Student: Which surface of the target does this nanobody cover?

Tutor: The target is a Streptomyces 5-carboxymethyl-2-hydroxymuconate delta isomerase, and the binder lies across two of its helices and an adjoining loop. Every structure and binding outcome here is computed rather than measured.

Student: Here is the target: MPHITVDCTAQVRDRLTRRAFTERLNALVVGAVDSAGTCKIFLRAATETFVVGGSGGGAFVHVDIGLLAGRTEEQKGRLSEAVLSLLDELLGADGGGEPVLSVEVRDLAPSYRLSRGGRRMSLPVPAGAVG

And the starting binder, numbered sequentially rather than by an antibody scheme: EVQLVESGGGLVQPGGSLRLSCAASDYTSSNNLMGWYRQAPGKGREFVAAISSGGTPVYADSVKGRFTISRDNSKNTVYLQMNSLRAEDTAVYYCAAFDFGPDPRWYWGQGTQVTVSS

Modelled complex:
């Protein structure tokens, strides 16, 4: 199950939620990883933020996407670009300033464990894993 | 450049059904996301459903159980079967696709009108 955190300013969070950002992000990530299921998405808004040296009002969004290992750096980079495109669509066209947008896709550590409904879930061995 | 052509919109009574189709030109990679978005007058564009190239569907909560998305990869075509239509489903429905190729970007169709009215 992808583990996704979104850090942003409160005004940006409100704009994103009015435009169904979390549903669209979920669809995009499920599409990119080509697996059944849903994402865990944590949408977190900071009350005070600073973007040093910026003239755009200090707004930002950072998206961190944790996936089970097995994808190439190129595949993860393409997902990062897809999420940036979504953010540009939702935020950049409004003319209300230019928030700082960043996205990272990373592998979840081998220590990652998942429990659903009180049961430990068996995690698949990533394709191409050695050992 | 990927081009998307929608069809199947129209006028239908509440409780009725419609099937939308969207044909795409060739993608630059085999990994792509196809889906449907909708926009009612005076509202923002809303996610409806999407399906991965491997056939994994995702639905907005508002349409689960009523709409079914499917795709035919040999025709680069995505379908949206809409059942039990309601007045709030009235919107312009846009086909959208994301090509995960070397130049990853979104592509949009021109939209097809769906009107649910008694």
């Amino acid at each position: 199950m992808p583990h996704i955190t979104v850090d942003c300013t409160a005004q940006v969070r409100d704009r994103l939620t009015r435009r169904a950002f979390t549903e669209r992000l979920n669809a995009l990530v499920v599409g990119a990883v080509d697996s059944a299921g849903t994402c865990k998405i944590f949408l977190r808004a900071a009350t005070e933020t600073f973007v040093v040296g910026g003239s755009g009002g200090g707004a930002f969004v950072h998206v961190d996407i944790g996936l089970l290992a097995g994808r190439t750096e190129e595949q993860k980079g393409r997902l990062s670009e897809a999420v940036l495109s979504l953010l540009d669509e939702l935020l950049g066209a409004d003319g209300g300033g230019e928030p700082v947008l960043s996205v990272e896709v990373r592998d979840l550590a081998p220590s990652y464990r998942l429990s659903r409904g009180g049961r430990r879930m068996s995690l698949p061995v990533p394709a191409g894993a050695v050992g | 450049e990927v081009q998307l052509v929608e069809s199947g919109g129209g006028l239908v009574q509440p409780g009725g059904s419609l099937r939308l189709s969207c044909a795409a030109s060739d993608y630059t990679s085999s990994n792509n996301l196809m889906g449907w978005y909708r926009q009612a007058p005076g509202k923002g564009r809303e996610f409806v459903a999407a399906i991965s190239s491997g056939g994994t569907p995702v639905y907005a909560d508002s349409v689960k159980g009523r709409f079914t998305i499917s795709r035919d990869n040999s025709k680069n075509t995505v379908y949206l079967q809409m059942n039990s239509l309601r007045a709030e489903d009235t919107a312009v429905y846009y086909c959208a696709a994301f090509d995960f190729g070397p130049d990853p970007r979104w592509y949009w169709g021109q939209g097809t009108q769906v009107t649910v009215s008694s």

Is predicted binding lower or higher after S52N?

Tutor: Lower. The binder's Ser52, in CDR2, rests against target Gly31 and hydrogen-bonds to target Asp34. Asparagine may disturb that fit in these surroundings, but the variant has no reliable pose to inspect.

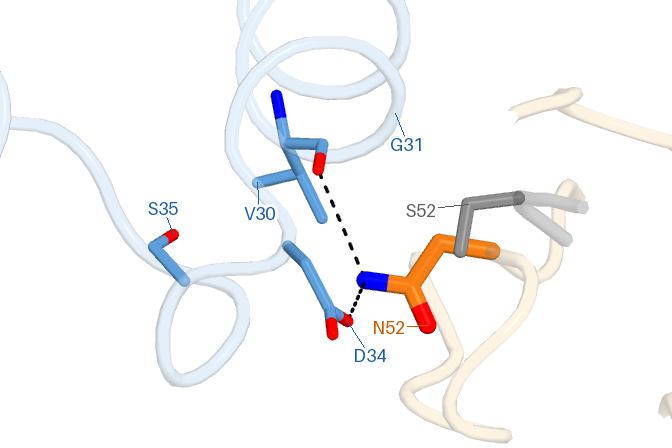
S52N near target Val30, Gly31, Asp34 and Ser35, with the old side chain gray, the new one orange and target residues blue. Here and below, any dashes link polar atoms that lie close in one sampled model; the discussion ignores those that don't recur across predictions.

Student: With S52K+F98L+W106V, does the binder become less sticky?

Tutor: Yes, far less in the prediction, with no dependable pose. Besides replacing Ser52, it shrinks two CDR3 aromatics, Phe98 and Trp106, that cover target Leu28. Lost hydrophobic contact is plausible, but no single edit can be blamed.

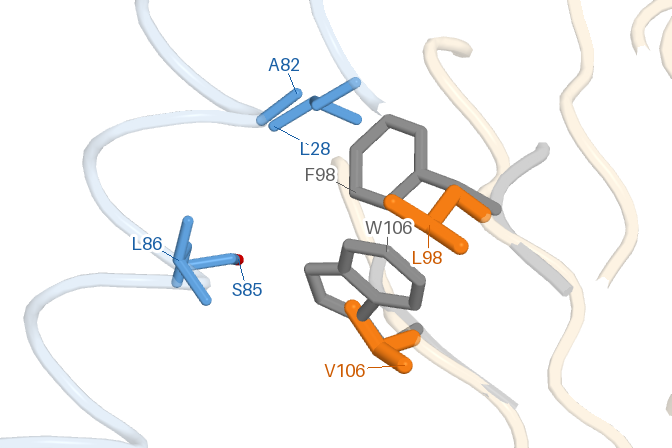
W106V and F98L, overlaid on the parent's pose, near target Leu28, Ala82 and Ser85.

Student: Does P102K+P104A+W106Y retain less affinity than the parent?

Tutor: Yes, it is predicted to retain less. In the parent's CDR3, Pro102 grazes target Arg78, Pro104 meets Glu81, and Trp106 meets Leu28 and Ser85. Removing two prolines might loosen the loop, though the variant's placement is uncertain.

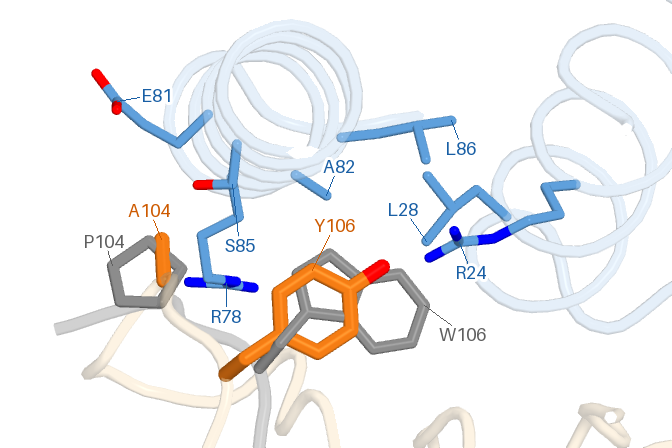
W106Y and P104A near target Leu28, Glu81 and Ser85.

Student: Does W106Y alone push affinity up or down?

Tutor: Up, as modelled, so this becomes the parent. Tryptophan's packing against target Leu28 and Ser85 gives way to tyrosine's light touches on Arg24, Leu28 and Glu89, which don't explain the gain. The previous loss now points to the proline edits.

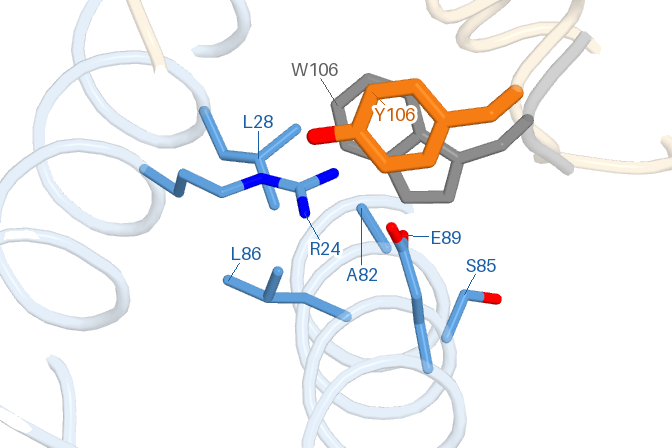
W106Y near target Arg24, Leu28, Ser85 and Glu89.

Student: Is binding lower or higher after T56H+P102R+Y106S?

Tutor: Neither; the prediction is essentially the same, and the parent stays. In CDR2, histidine gives up threonine's contact with target Val30 but hydrogen-bonds to the backbone of Asp34 and Ala36. The binder's Arg102 and Ser106 make no lasting contact, so gains and losses may cancel.

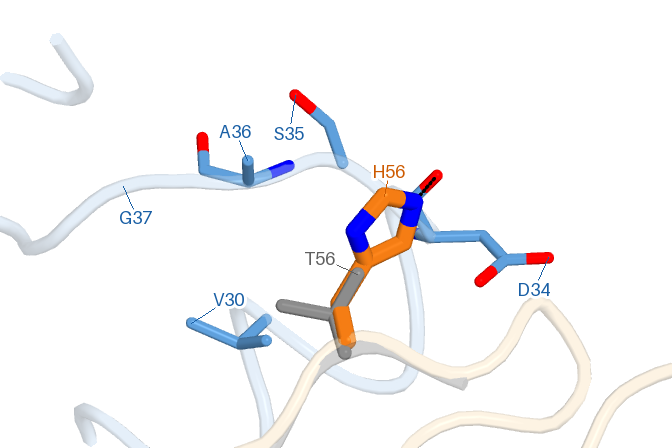
T56H near target Val30, Asp34, Ser35 and Ala36.

Student: Does S52Q make the binder less sticky?

Tutor: Yes, far less by prediction. The parent's Ser52 hydrogen-bonds to target Asp34, while glutamine yields no trustworthy pose. It is also polar, but may be too long for this spot.

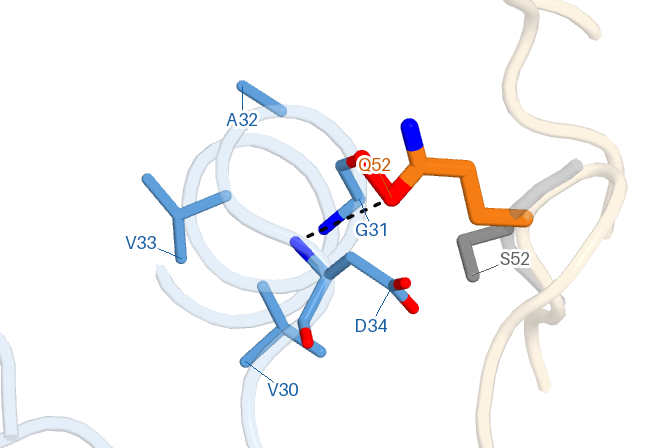
S52Q near target Val30, Gly31 and Asp34.

Student: Does G101P retain less affinity than the parent?

Tutor: Yes, far less predicted affinity, and no settled pose. Gly101 in CDR3 only brushes target Arg78, so its value may lie in backbone shapes that glycine allows and proline's ring forbids.

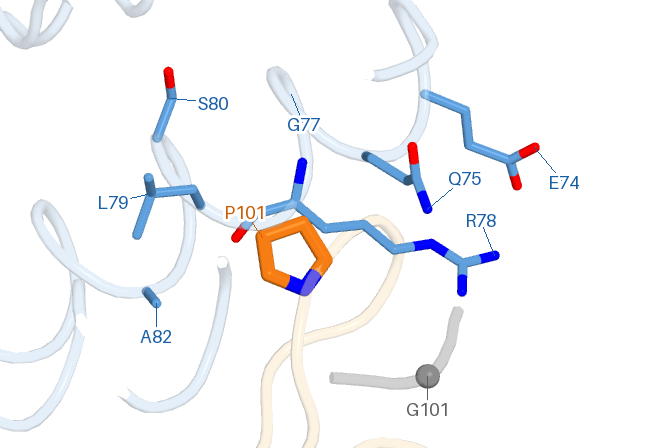
G101P, overlaid on the parent's pose, near target Gly77, Arg78 and Leu79.

Student: In your view, does G54Y+F98V+P104R push affinity up or down?

Tutor: Sharply down, as computed. The parent's Gly54, in CDR2, hydrogen-bonds through its backbone to target Asp34, while Phe98 meets Leu28 and Ala82, and Pro104 meets Glu81. With all three changed and no credible pose, the cause stays open.

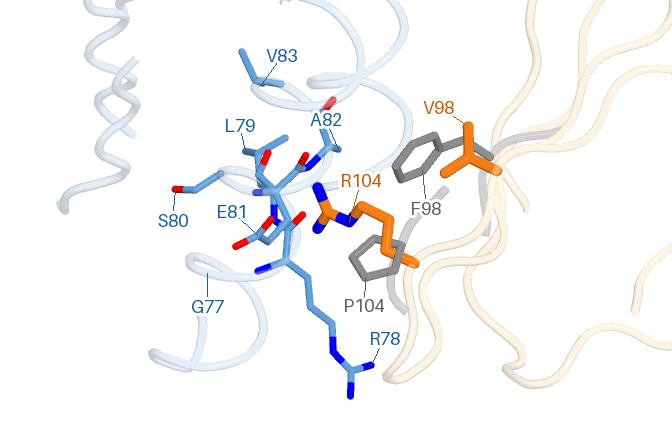
P104R and F98V, overlaid on the parent's pose, near target Arg78, Glu81 and Ala82.

Student: Is binding lower or higher after Y106R?

Tutor: Much lower in the prediction. The binder's Tyr106 skims target Arg24, Leu28 and Glu89. A positive charge might sit poorly beside the first two, though there is no reliable pose to confirm it.

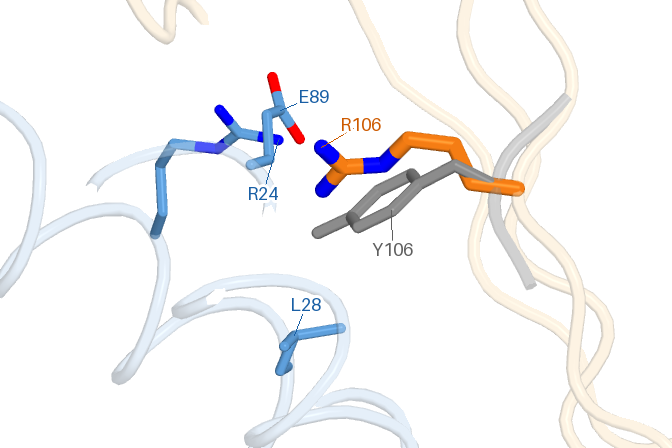
Y106R, overlaid on the parent's pose, near target Arg24, Leu28 and Glu89.

Student: With F98S, does the binder become less sticky?

Tutor: Yes, far less as modelled, and its placement becomes uncertain. The binder's Phe98 spans target Leu28 and Ala82, one on each helix. Small, polar serine probably leaves that hydrophobic patch uncovered.

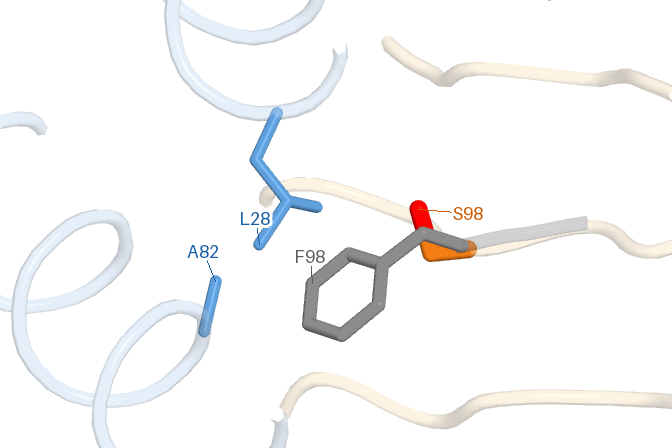
F98S, overlaid on the parent's pose, near target Leu28 and Ala82.

Student: Does G54R retain less affinity than the parent?

Tutor: No, about the same is predicted, so the parent stays. Arginine lies against target Asp34 in place of glycine's backbone hydrogen bond, and binder Thr56 loses its packing against target Ser35. Bringing opposite charges together evidently guarantees no gain.

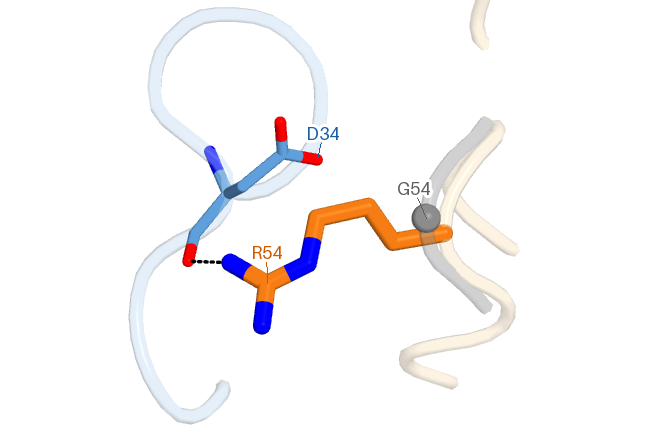
G54R beside target Asp34.

Student: Which way does S53L push affinity?

Tutor: Up, by prediction, and it is carried forward. Neither serine nor leucine at this CDR2 position steadily touches the target. However, binder Asn31 gains a hydrogen bond to the backbone of target Gly31, and binder Ser52 now meets target Val30, suggesting an indirect effect on how the loops sit.

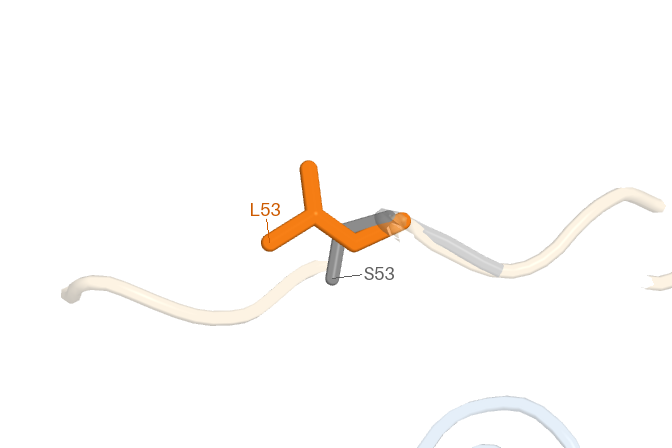
S53L, with no target residue close enough to be drawn.

Student: Is binding lower or higher after V58T?

Tutor: Higher, as computed, making this the parent. In CDR2, valine lies against target Ala27 and Val30. Threonine keeps Ala27, meets Glu23 and hydrogen-bonds to Asn26. Adding a hydroxyl at similar size seems to outweigh two losses: binder Asp61's backbone hydrogen bond to target Glu23, and binder Pro104's contact with target Glu81.

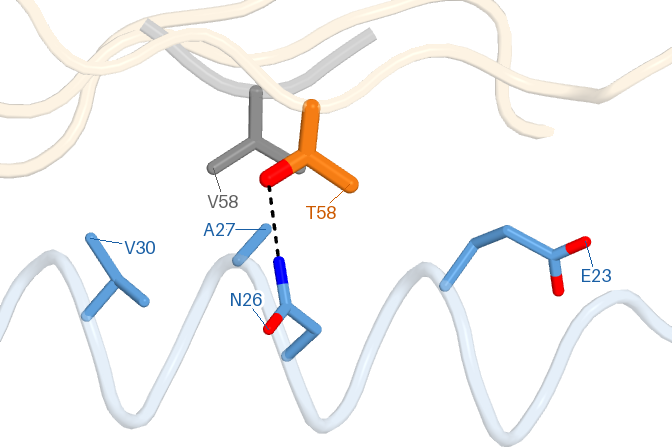
V58T near target Glu23, Asn26, Ala27 and Val30.

Student: Does N31T+S52N+T56N leave the binder less sticky?

Tutor: No, it is predicted to be stickier, and all three edits are kept. Position 31 in CDR1 loses its hydrogen bonds to the target backbone. But Asn52 adds bonds to the backbone of target Val30 and Ser35, and Asn56 bonds to that of Ser35, Ala36 and Gly37, where threonine bonds only to Ser35. Amides suit exposed backbone because they both donate and accept hydrogen bonds. Since S52N alone hurts the starting design, its effect probably depends on its neighbours.

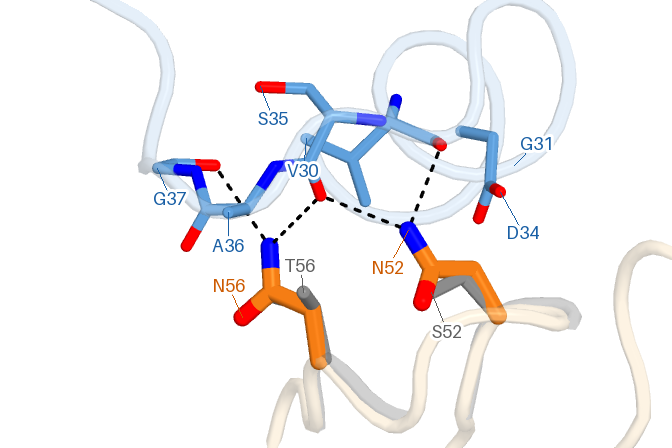
T56N and S52N near target Val30, Ser35, Ala36 and Gly37.

Student: Does L33I+T58Y retain less affinity than the parent?

Tutor: Yes, far less is expected, with no dependable pose. The parent's Leu33, in CDR1, covers target Ala27, Leu28 and Gly31, and its Thr58 bonds to target Asn26. Either isoleucine's different branching or tyrosine's bulk could spoil the fit against this helix.

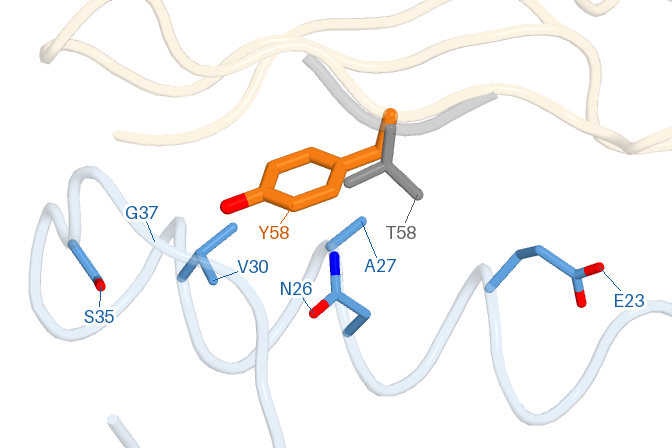
T58Y, overlaid on the parent's pose, near target Glu23, Asn26 and Ala27.

Student: Would you say P104N+Y106W pushes affinity up or down?

Tutor: Up in the prediction, so both edits are kept. The parent's Pro104 rests on target Glu81 and Ala82, whereas asparagine lies against Arg78 and hydrogen-bonds to its backbone. The restored Trp106 grazes target Leu28 and lacks tyrosine's bond to Arg24. The contacts point toward Asn104, but no variant isolates it.

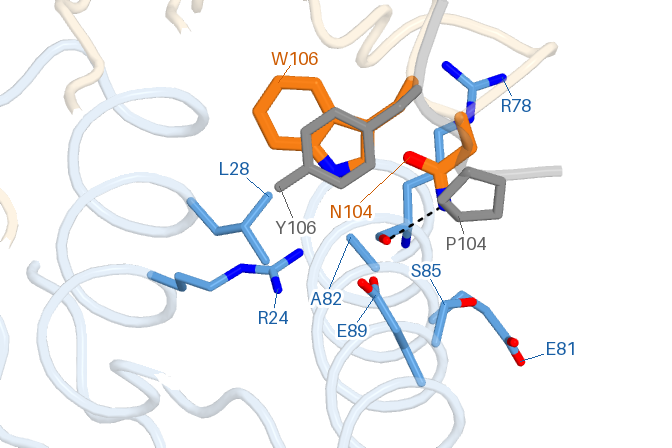
P104N and Y106W near target Arg24, Leu28, Arg78 and Glu81.

Student: Is binding lower or higher after L33V+T58S+F100P?

Tutor: Far lower, as modelled, with no reliable pose. The binder's Leu33 and Thr58 both shrink, and CDR3 loses the Phe100 ring that covers target Leu28, Gly31 and Ala32. Together the edits probably strip packing from one helix, though their shares are unknown.

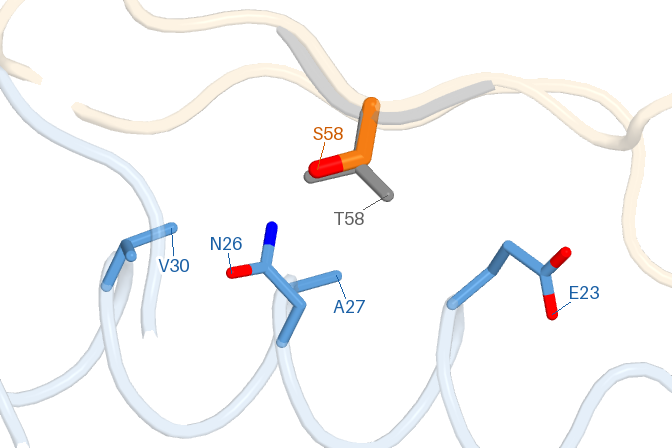
T58S, overlaid on the parent's pose, near target Glu23, Asn26 and Ala27.

Student: Which design comes out best overall?

Tutor: The one carrying N31T+S52N+S53L+T56N+V58T+P104N, with position 106 back to tryptophan. It has a confidently modelled interface and is predicted to bind far better than the start.

Its sequence is: EVQLVESGGGLVQPGGSLRLSCAASDYTSSTNLMGWYRQAPGKGREFVAAINLGGNPTYADSVKGRFTISRDNSKNTVYLQMNSLRAEDTAVYYCAAFDFGPDNRWYWGQGTQVTVSS

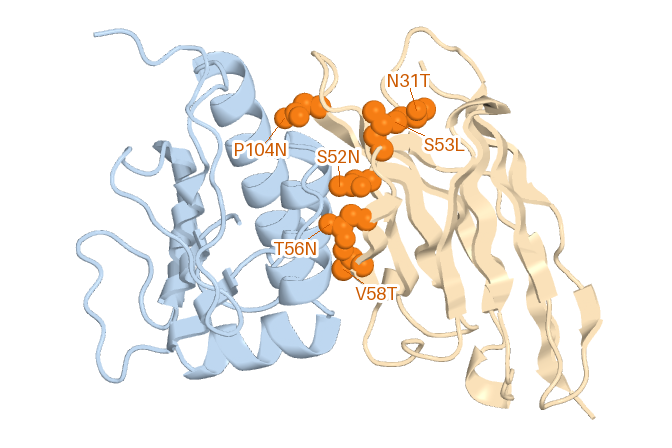
The whole final complex, with the target pale blue, the binder pale orange and side chains that differ from the start as orange spheres.

Student: What does this target want from a binder?

Tutor: The predictions favor a hydrophobic centre, with binder Leu33, Phe98 and Phe100 around target Leu28. Of these, only Phe98 is tested alone. Beside them, framework Tyr37 and Phe47, never varied, lie against target Arg24.

Around that centre they favor compact hydrogen-bonding side chains: Thr58 facing target Asn26, Asn52 and Asn56 together along the target backbone near Ser35, and probably Asn104 at target Arg78. Leucine is favored at binder position 53 despite making no steady contact, and position 106 accepts tyrosine or tryptophan.

In the binder, they argue against glutamine at 52, serine at 98, proline at 101 and arginine at 106, and, less certainly, against reshaping Leu33, Thr58 or Phe100. They also caution against judging a residue apart from its neighbours, as Asn52 shows.